# Mutations in a Minibinder Against a *Providencia stuartii* Fimbrial Protein

The target is a fimbrial protein from *Providencia stuartii*; the chain used may be one domain of it. Fimbriae are surface filaments that many bacteria use to attach to surfaces. The binder is a 91-residue minibinder.

Target sequence: MYYLTIPFGIGSYYDLGVTPTKSLYRFTRTSGILITFELKDCDTSLGTTVKASFSGSTNNEGLLRFAPGSEAKGAGIGLEYLDGRPISIDGKSNYSVQLVDGDMLIRLKAYVQGEREALANKSLVAGDFNAIMTYALSYE

Starting binder sequence: GKLKVYNERIEYEIPPDNSKDKKAILKEIAEFLKKYVKEKYGIDEDVKSEYLMEGGYRGVIIFENLDVQADVFIDKDDEPIVHIDLMVIEE

Predicted complex (target, then binder):
């Protein structure tokens, strides 16, 4: 069982399901799992666009590392738009969404990807993992 | 908002004679998925794009409204079966 935790003020939890190591060796990554987080009390009079940036502890491939205490090794977590384009986890992401008044959803996908060296050396370690990513919003 | 998300794994067999052109495989699967989602989910949308990701092992099929999308995992020439991870989002 694998969990992705994305703190959003109070914190939100997403279950990425089970990823067989065989799938990572064959295909490098999983398909993306839809994740959503809610923006509450939006006010379009302050601006009509929100930009989001995502940050966390990343490896040299830009994948979010599993948190300390995780059993799994040799893989990380990537983010992508619904259309499959990658989202960088570097604090500089340019994910943009048009605001509506009130509450709204931000939608993106998270996936598990084997690290190049672990895949080449066949050194993935299966086990439970979690990860923590922070996001920041700015109005325009 | 409340979303319904359907995730399916579809095993799709490619005829051996057509297994060598991965872009052609994606186009065939895109046509299959167009019919599949129409029959199963009542969604009558065109495919917006299909493209092969770097490395050649994963294709991506995106429908016009982004409510339907698929990852297509294409084995190197040892298996005729392609694995489709279909996602359908309903509001």
């Amino acid at each position: 069982m694998y969990y992705l935790t994305i703190p959003f003020g109070i914190g939100s939890y997403y279950d990425l399901g089970v990823t067989p190591t065989k799938s990572l060796y064959r295909f490098t990554r999983t398909s993306g799992i839809l994740i959503t987080f809610e923006l509450k009390d939006c006010d379009t009079s302050l601006g009509t666009t929100v930009k989001a940036s995502f940050s966390g502890s990343t490896n040299n491939e830009g994948l979010l590392r599993f948190a300390p205490g995780s059993e799994a090794k040799g893989a990380g977590i990537g983010l992508e738009y619904l259309d499959g384009r990658p989202i960088s986890i570097d604090g500089k992401s340019n994910y943009s969404v048009q605001l509506v008044d009130g509450d709204m959803l931000i939608r993106l996908k998270a996936y598990v990807q084997g690290e190049r060296e672990a895949l080449a050396n066949k050194s993935l370690v299966a086990g439970d993992f979690n990860a923590i990513m922070t996001y920041a919003l700015s109005y325009e | 908002g409340k979303l319904k998300v359907y995730n399916e794994r579809i095993e799709y067999e490619i005829p051996p004679d057509n297994s060598k052109d991965k872009k052609a495989i994606l186009k065939e699967i895109a046509e299959f998925l167009k019919k599949y989602v129409k029959e199963k989910y009542g969604i009558d949308e065109d495919v917006k794009s299909e493209y092969l990701m770097e490395g050649g092992y994963r294709g991506v099929i995106i429908f016009e409204n982004l409510d339907v999308q698929a990852d297509v995992f294409i084995d190197k020439d040892d298996e005729p079966i392609v694995h489709i991870d279909l996602m359908v989002i309903e509001e």

The target site combines a short helix (Tyr25 to Phe27), the loop after it (Thr28 to Gly32), strand residues including Ile33, Leu34, Leu105, Arg107 and Lys109, and a second loop (Leu82 to Gly84). It offers greasy surface at Phe27 and Leu34, positive charge at Arg26, Arg29, Arg107 and Lys109, and negative charge at Glu80 and Asp83.

In the starting design, binder Phe73 covers target Phe27, Thr30 and Ser31, and binder Ile89 covers target Leu34. Binder Asp75 and Glu91 form salt bridges with target Arg26 and Arg107. Binder Tyr51, Gln69 and Asp85 add hydrogen bonds.

Both the structures and the outcomes below are computed, judged from predicted models of the interface, and nothing has been measured. Each trial is compared with the baseline, the best design at that point.

## 1. Leu3→Phe + Arg58→Glu

What is modeled in this case is Leu3→Phe + Arg58→Glu, and it appears to impair predicted binding to the target severely. The baseline stays as it was. In the baseline, Leu3, in a loop, sits against target Leu105 and Arg107. Arg58, on strand 3, lies against target Arg29 despite their matching charges. The variant has no reliable predicted pose, so its contacts cannot be read. Charge alone would favor Glu58 beside Arg29, so the baseline contacts do not explain the result, and the pair leaves the responsible mutation open.

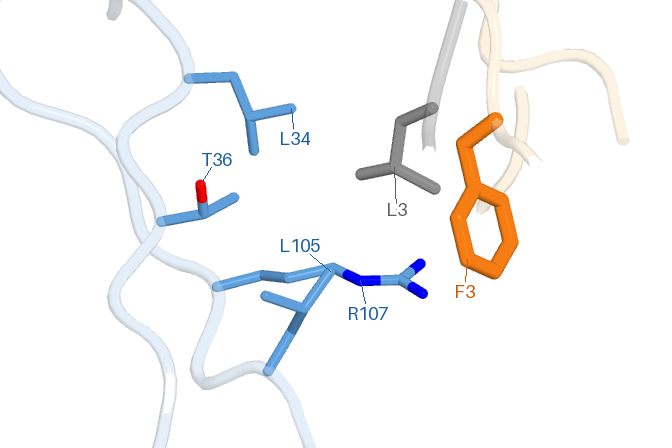
Close-up of Leu3→Phe laid onto the earlier design's pose, with the old side chain in gray, the new one in orange and target Leu34, Thr36, Leu105 and Arg107 in blue. In every panel, a dashed line is a polar contact in that particular model; the text follows the consensus of the predictions, so the two can differ.

## 2. Val5→Ala + Asp75→Glu

Scoring of Val5→Ala + Asp75→Glu against the target places it below the baseline in predicted binding, and the baseline is kept. Val5, on strand 1, makes only slight contact with target Leu34, while Ala5 sits more firmly against it. Asp75, in a loop, pairs with target Arg26 and touches target Phe27; Glu75 does both as well. The visible loss is elsewhere: binder Glu91 no longer forms its salt bridge with target Arg107. That lost charge pairing may contribute to the decline.

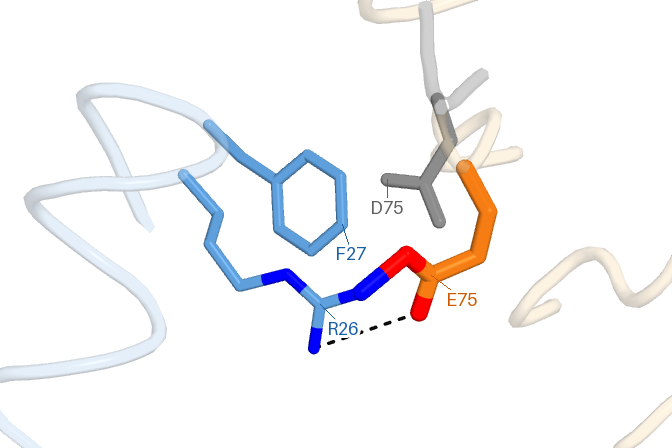
Close-up of Asp75→Glu with target Arg26 and Phe27.

## 3. Gly1→Ala + Glu79→Asp

Owing to Gly1→Ala + Glu79→Asp, the complex is predicted to hold about as well as before, and the baseline does not change. Residue 1, in a loop, grazes target Leu105 with either side chain. Glu79, also in a loop, has slight contact with target Arg26, whereas Asp79 forms a salt bridge with it. Binder Asp75 already pairs with Arg26 in the baseline, so a second negative partner may add little.

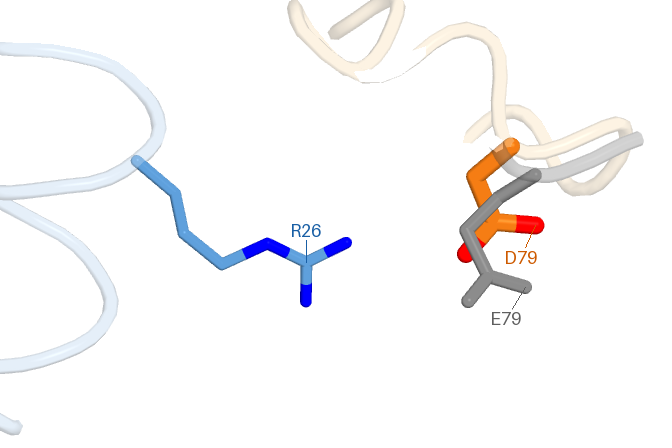
Close-up of Glu79→Asp with target Arg26.

## 4. Leu66→Pro + Asp85→Glu

Leu66→Pro + Asp85→Glu within the binding region of the binder is predicted to disfavor binding to the target, and the baseline is retained. Leu66, in a loop, rests on target Asp83; Pro66 has only a faint contact with target Leu82. Asp85, on strand 5, hydrogen-bonds to target Ser31 and lies against it, while the longer Glu85 keeps the contact but not the hydrogen bond. Binder Tyr51 also loses its hydrogen bond to the backbone of target Asp83. Binder Asp67 gains a salt bridge with target Arg107, which evidently does not make up the difference. The weaker polar contact at Ser31 is a plausible part of the cost, though the two mutations are not separated.

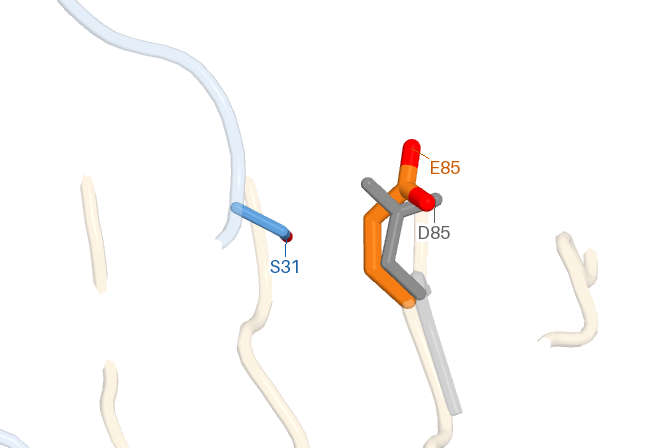
Close-up of Asp85→Glu with target Ser31.

## 5. Arg58→Ala + Met87→Ile

Grafting Arg58→Ala + Met87→Ile onto the baseline is predicted to loosen its grip on the target greatly, so the baseline stands. Arg58 lies against target Arg29, and Ala58 would remove both its charge and most of its bulk. Met87, on strand 5, lightly touches target Gly32, Leu34 and Lys109; Ile87 is also hydrophobic but differs in shape. No dependable pose emerges for the variant, so the contacts cannot show which change matters.

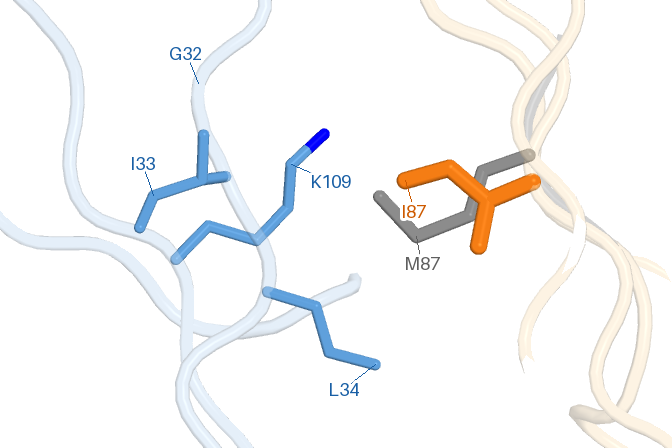
Close-up of Met87→Ile with target Gly32, Ile33, Leu34 and Lys109.

## 6. Tyr51→His + Arg58→Asp

Mutant Tyr51→His + Arg58→Asp; predicted target binding sharply diminished, with the baseline unchanged. Tyr51, on strand 2, uses its side chain to hydrogen-bond to the backbone of target Asp83. Arg58 again starts against target Arg29. Asp58 would bring an opposite charge to Arg29, yet the predicted complex cannot be placed with confidence. As with Glu58, simple charge pairing does not account for the outcome, and the role of His51 remains unresolved.

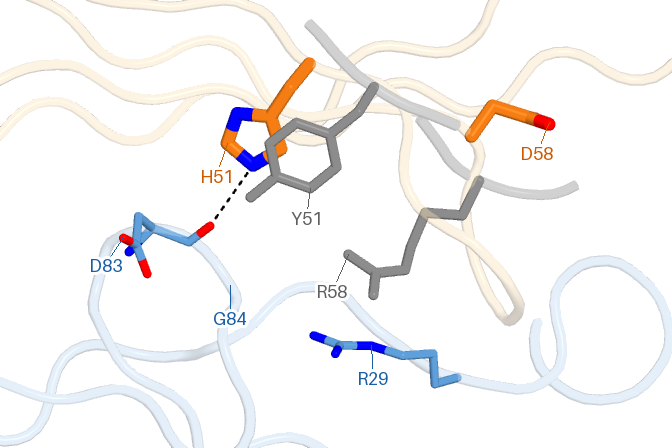
Close-up of Tyr51→His and Arg58→Asp with target Arg29, Asp83 and Gly84.

## 7. Leu66→Ile + Asp75→Gln

What is modeled in this case is Leu66→Ile + Asp75→Gln, and it appears to leave predicted binding to the target about unaffected. The baseline carries on. Ile66 keeps the contact with target Asp83 and adds one with target Leu82. Uncharged Gln75 stays against target Phe27 but gives up the salt bridge with target Arg26. Around them, binder Glu91 releases target Arg107 while binder Asp67 forms a salt bridge with it, and binder Gln69 no longer lies against target Lys109. The gains and losses may roughly cancel, with one acidic residue replacing another at Arg107.

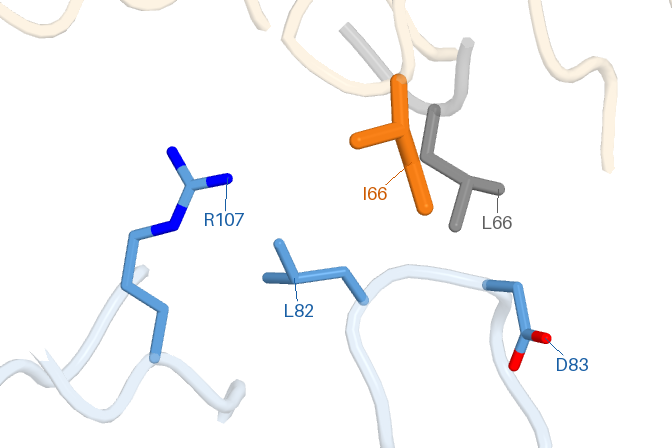
Close-up of Leu66→Ile with target Leu82, Asp83 and Arg107.

## 8. Tyr57→Met + Ile89→Leu

Scoring of Tyr57→Met + Ile89→Leu against the target places it about level with the baseline in predicted binding, and the baseline is kept. Tyr57, in a loop, has a marginal contact with target Phe27; Met57 has similarly light contacts with target Arg26 and Phe27. Ile89, on strand 5, sits firmly against target Leu34, while Leu89 only grazes Leu34 and Leu82. Binder Tyr51 loses its hydrogen bond to the backbone of target Asp83. The looser contacts alone would suggest a decline. Leu is as hydrophobic a choice as Ile, which may help position 89 tolerate the swap.

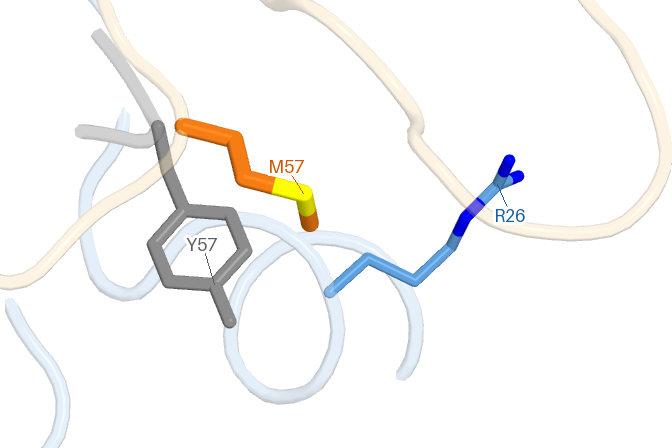
Close-up of Tyr57→Met with target Arg26.

## 9. Asp71→Pro + Met87→Gln

Owing to Asp71→Pro + Met87→Gln, the complex is predicted to weaken severely, and the baseline remains. Asp71, on strand 4, lies against target Ser31 with the like charge of target Glu80 nearby. Met87 lightly touches target Gly32, Leu34 and Lys109. The variant yields no trustworthy pose, so no new contacts can be described. Proline generally fits poorly within a strand, which may be one cause, but polar Gln87 arrives with it and the two are not isolated.

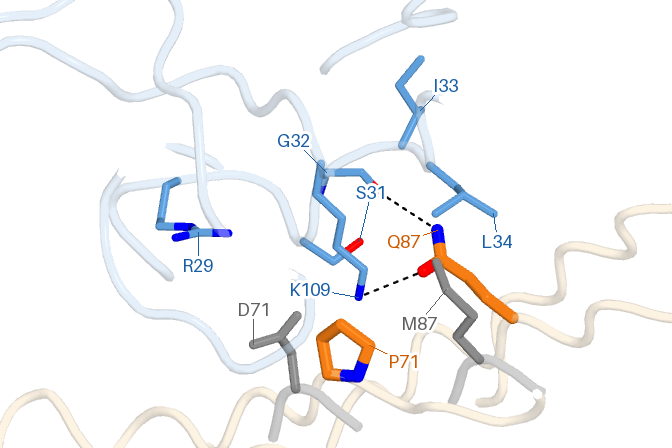
Close-up of Met87→Gln and Asp71→Pro with target Arg29, Ser31, Gly32, Ile33, Leu34 and Lys109.

## 10. Val60→Gln + Asp75→Glu

Val60→Gln + Asp75→Glu within the binding region of the binder is predicted to disfavor binding to the target strongly, leaving the baseline in place. Val60, on strand 3, makes slight contact with target Asp83, and Asp75 holds target Arg26 while touching target Phe27. The variant's pose is too uncertain to interpret. Asp75→Glu kept its contacts in trial 2, where the decline was smaller, so suspicion falls on replacing hydrophobic Val60 with polar Gln. That remains an inference, because Val60→Gln is not tested alone.

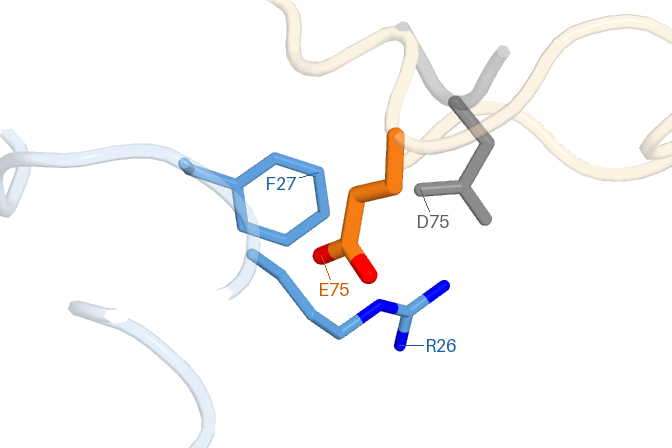
Close-up of Asp75→Glu laid onto the earlier design's pose, with target Arg26 and Phe27.

## 11. Gln69→Glu + Glu91→Ala

Grafting Gln69→Glu + Glu91→Ala onto the baseline is predicted to loosen its grip on the target, and the baseline is not replaced. Gln69, on strand 4, hydrogen-bonds to the backbone of target Leu82 and to target Lys109. Glu69 forms a salt bridge with Lys109 but loses the link to Leu82. Glu91, in a loop, pairs with target Arg107; Ala91 has no lasting contact with the target. Binder Arg58 gains a salt bridge with target Glu80. The new charge pairs may not repay the polar contacts lost, though the share of each mutation is unknown.

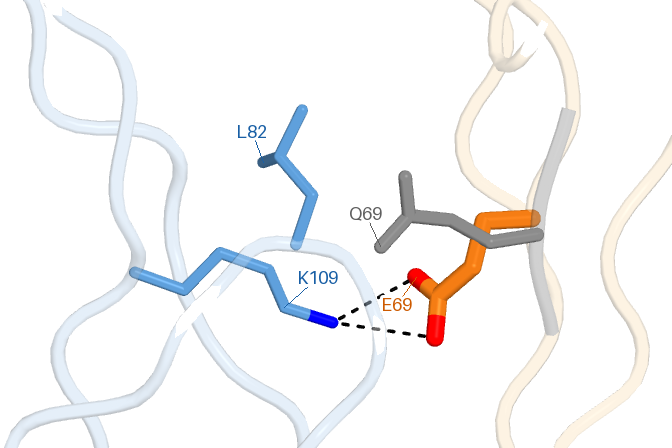
Close-up of Gln69→Glu with target Leu82 and Lys109.

## 12. Gly1→Ile + Val5→Phe

Mutant Gly1→Ile + Val5→Phe; predicted target binding diminished, and the baseline holds. Gly1 only grazes target Leu105. Ile1 reaches much further, with a hydrogen bond from its backbone to target Glu38 and contacts with target Asp103, Met104 and Leu105. Phe5 also sits more firmly against target Leu34 than Val5 does. Both positions gain contact, yet the prediction falls. The listed contacts do not explain why.

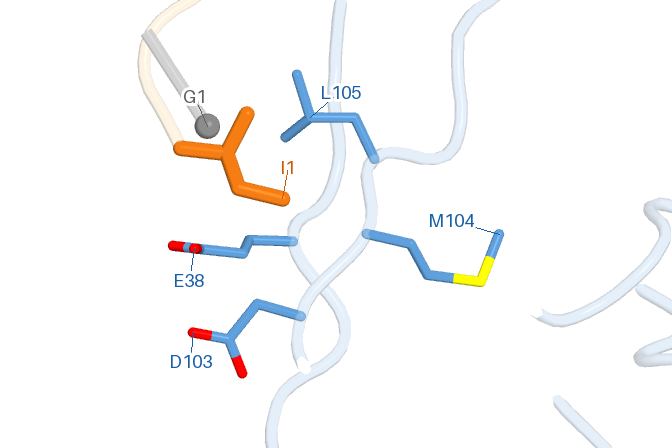
Close-up of Gly1→Ile with target Glu38, Asp103, Met104 and Leu105.

## 13. Ile62→Val + His83→Phe

What is modeled in this case is Ile62→Val + His83→Phe, and it appears to enhance predicted binding to the target. This variant becomes the new baseline. Ile62, on strand 3, rests on target Asp83, and the slightly smaller Val62 does the same. His83, on strand 5, has faint contact with target Arg26 and Phe27, while Phe83 settles firmly against Phe27. Bringing a hydrophobic aromatic ring to another one is a reasonable source of the gain, although the pair was tested together.

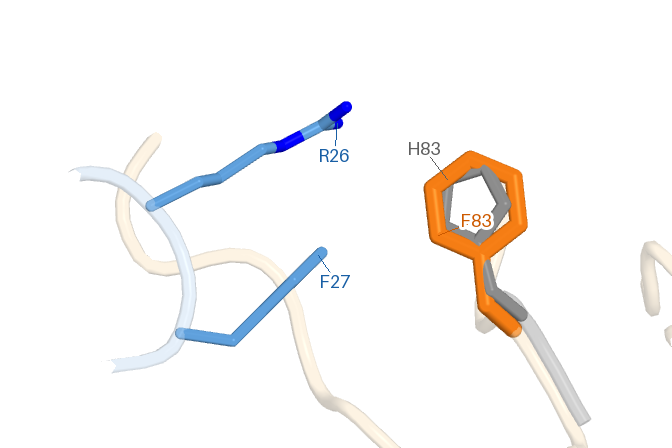
Close-up of His83→Phe with target Arg26 and Phe27.

## 14. Glu79→Tyr + Met87→Leu

Scoring of Glu79→Tyr + Met87→Leu against the target places it about level with the baseline in predicted binding, so the baseline from trial 13 continues. Glu79 grazes target Arg26, and Tyr79 has no lasting contact with the target. Met87 now lies against target Ile33, Leu34 and Lys109, whereas the shorter Leu87 only brushes Lys109. Meanwhile, binder Val5 settles against Leu34 and binder Leu66 against target Leu82. These neighboring hydrophobic contacts may offset what Met87 gives up.

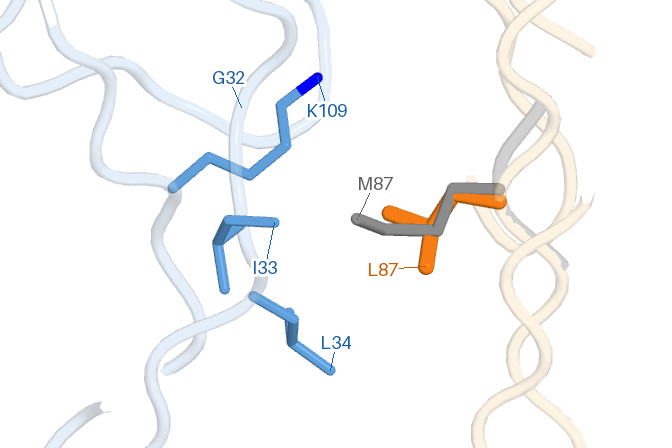
Close-up of Met87→Leu with target Gly32, Ile33, Leu34 and Lys109.

## 15. Phe73→Gln + Ile89→Asn

Owing to Phe73→Gln + Ile89→Asn, the complex is predicted to weaken severely, and the baseline is unchanged. Phe73, on strand 4, covers target Phe27 and Ser31, and Ile89 covers target Leu34. Both replacements are polar, and the variant has no pose firm enough to read. Losing hydrophobic side chains opposite Phe27 and Leu34 is a likely reason, though which loss weighs more cannot be told.

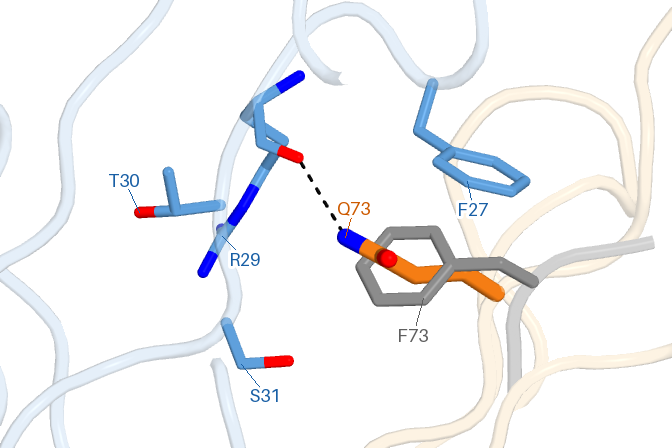
Close-up of Phe73→Gln with target Phe27, Arg29, Thr30 and Ser31.

## 16. Asp71→Asn + Ile74→Phe

Asp71→Asn + Ile74→Phe within the binding region of the binder is predicted to favor binding to the target, and the variant becomes the new baseline. Asp71 lies against target Ser31 with the negative charge of target Glu80 close by. Asn71 keeps that contact, adds a hydrogen bond to Ser31 and carries no charge to clash with Glu80. Residue 74, in a loop, has only light contact with target Phe27 before and after. The contacts point toward Asn71 as the more visible contributor, but they do not exclude a role for Phe74.

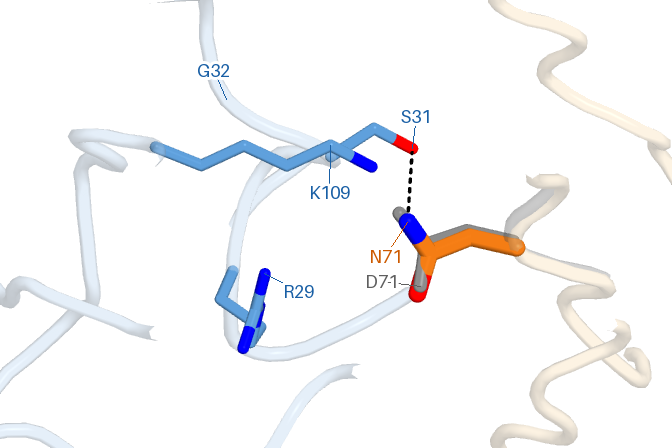
Close-up of Asp71→Asn with target Arg29, Ser31, Gly32 and Lys109.

## 17. Asp75→Asn + Phe83→Asp

Grafting Asp75→Asn + Phe83→Asp onto the baseline is predicted to loosen its grip on the target greatly, and the baseline stays. Asp75 forms a salt bridge with target Arg26, but uncharged Asn75 only grazes it. Phe83 lies against target Arg26 and Phe27, while Asp83 of the binder keeps just a faint contact with Phe27. Binder Leu66 also leaves target Asp83, and binder Arg58 gains a salt bridge with target Glu80. Replacing an aromatic side chain with a charged one opposite Phe27 probably hurts, though the two mutations are not separated.

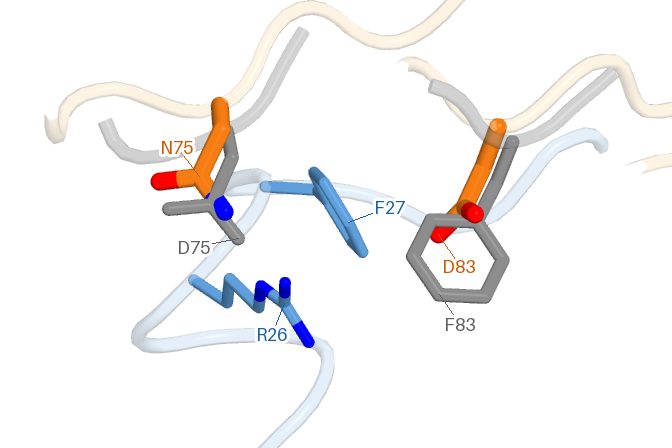
Close-up of Phe83→Asp and Asp75→Asn with target Arg26 and Phe27.

## The final design

The best design is the one set in trial 16. It carries Ile62→Val, His83→Phe, Asp71→Asn and Ile74→Phe, and its predicted binding is far better than that of the starting design.

Final binder sequence: GKLKVYNERIEYEIPPDNSKDKKAILKEIAEFLKKYVKEKYGIDEDVKSEYLMEGGYRGVIVFENLDVQANVFFDKDDEPIVFIDLMVIEE

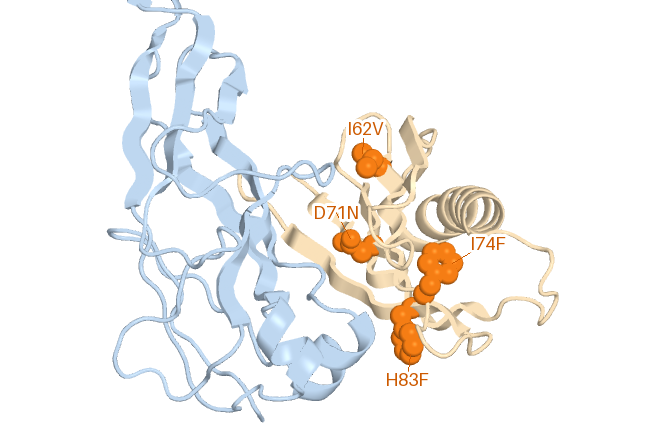
The whole final complex, with the target in pale blue, the binder in pale orange and the side chains that differ from the start as orange spheres.

## What this target wants from a binder

The predictions favor a hydrophobic, partly aromatic face toward target Phe27 and Leu34. Binder Phe73 and Phe83 serve Phe27, and binder Ile89 and Met87 serve Leu34. Polar or charged replacements at these four positions appear only in pairs predicted to be far worse. Leu is tolerated at 89 and at 87, while Ile at 87 appears only in a failed pair with Arg58→Ala.

Around that face, the predictions favor matched polar groups. Target Ser31 suits a hydrogen-bonding side chain, as with binder Asn71 and Asp85. At 71, a neutral side chain looks preferable to an acidic one near target Glu80, and proline is best avoided. Binder Gln69 appears more useful than Glu, since it can reach both Leu82 and Lys109 of the target.

Target Arg26 accepts an acidic partner at binder position 75, but that salt bridge does not look essential: Gln there came out level alongside Leu66→Ile. At 66, Leu or Ile looks safer than Pro. Arg58 is best left alone, since Glu, Ala and Asp each came with a severe predicted loss, always beside a second mutation and without a clear explanation in the contacts.

Finally, added contact is not a reliable guide by itself. Larger side chains at binder positions 1 and 5 touched more of the target, yet together they were predicted to bind less well.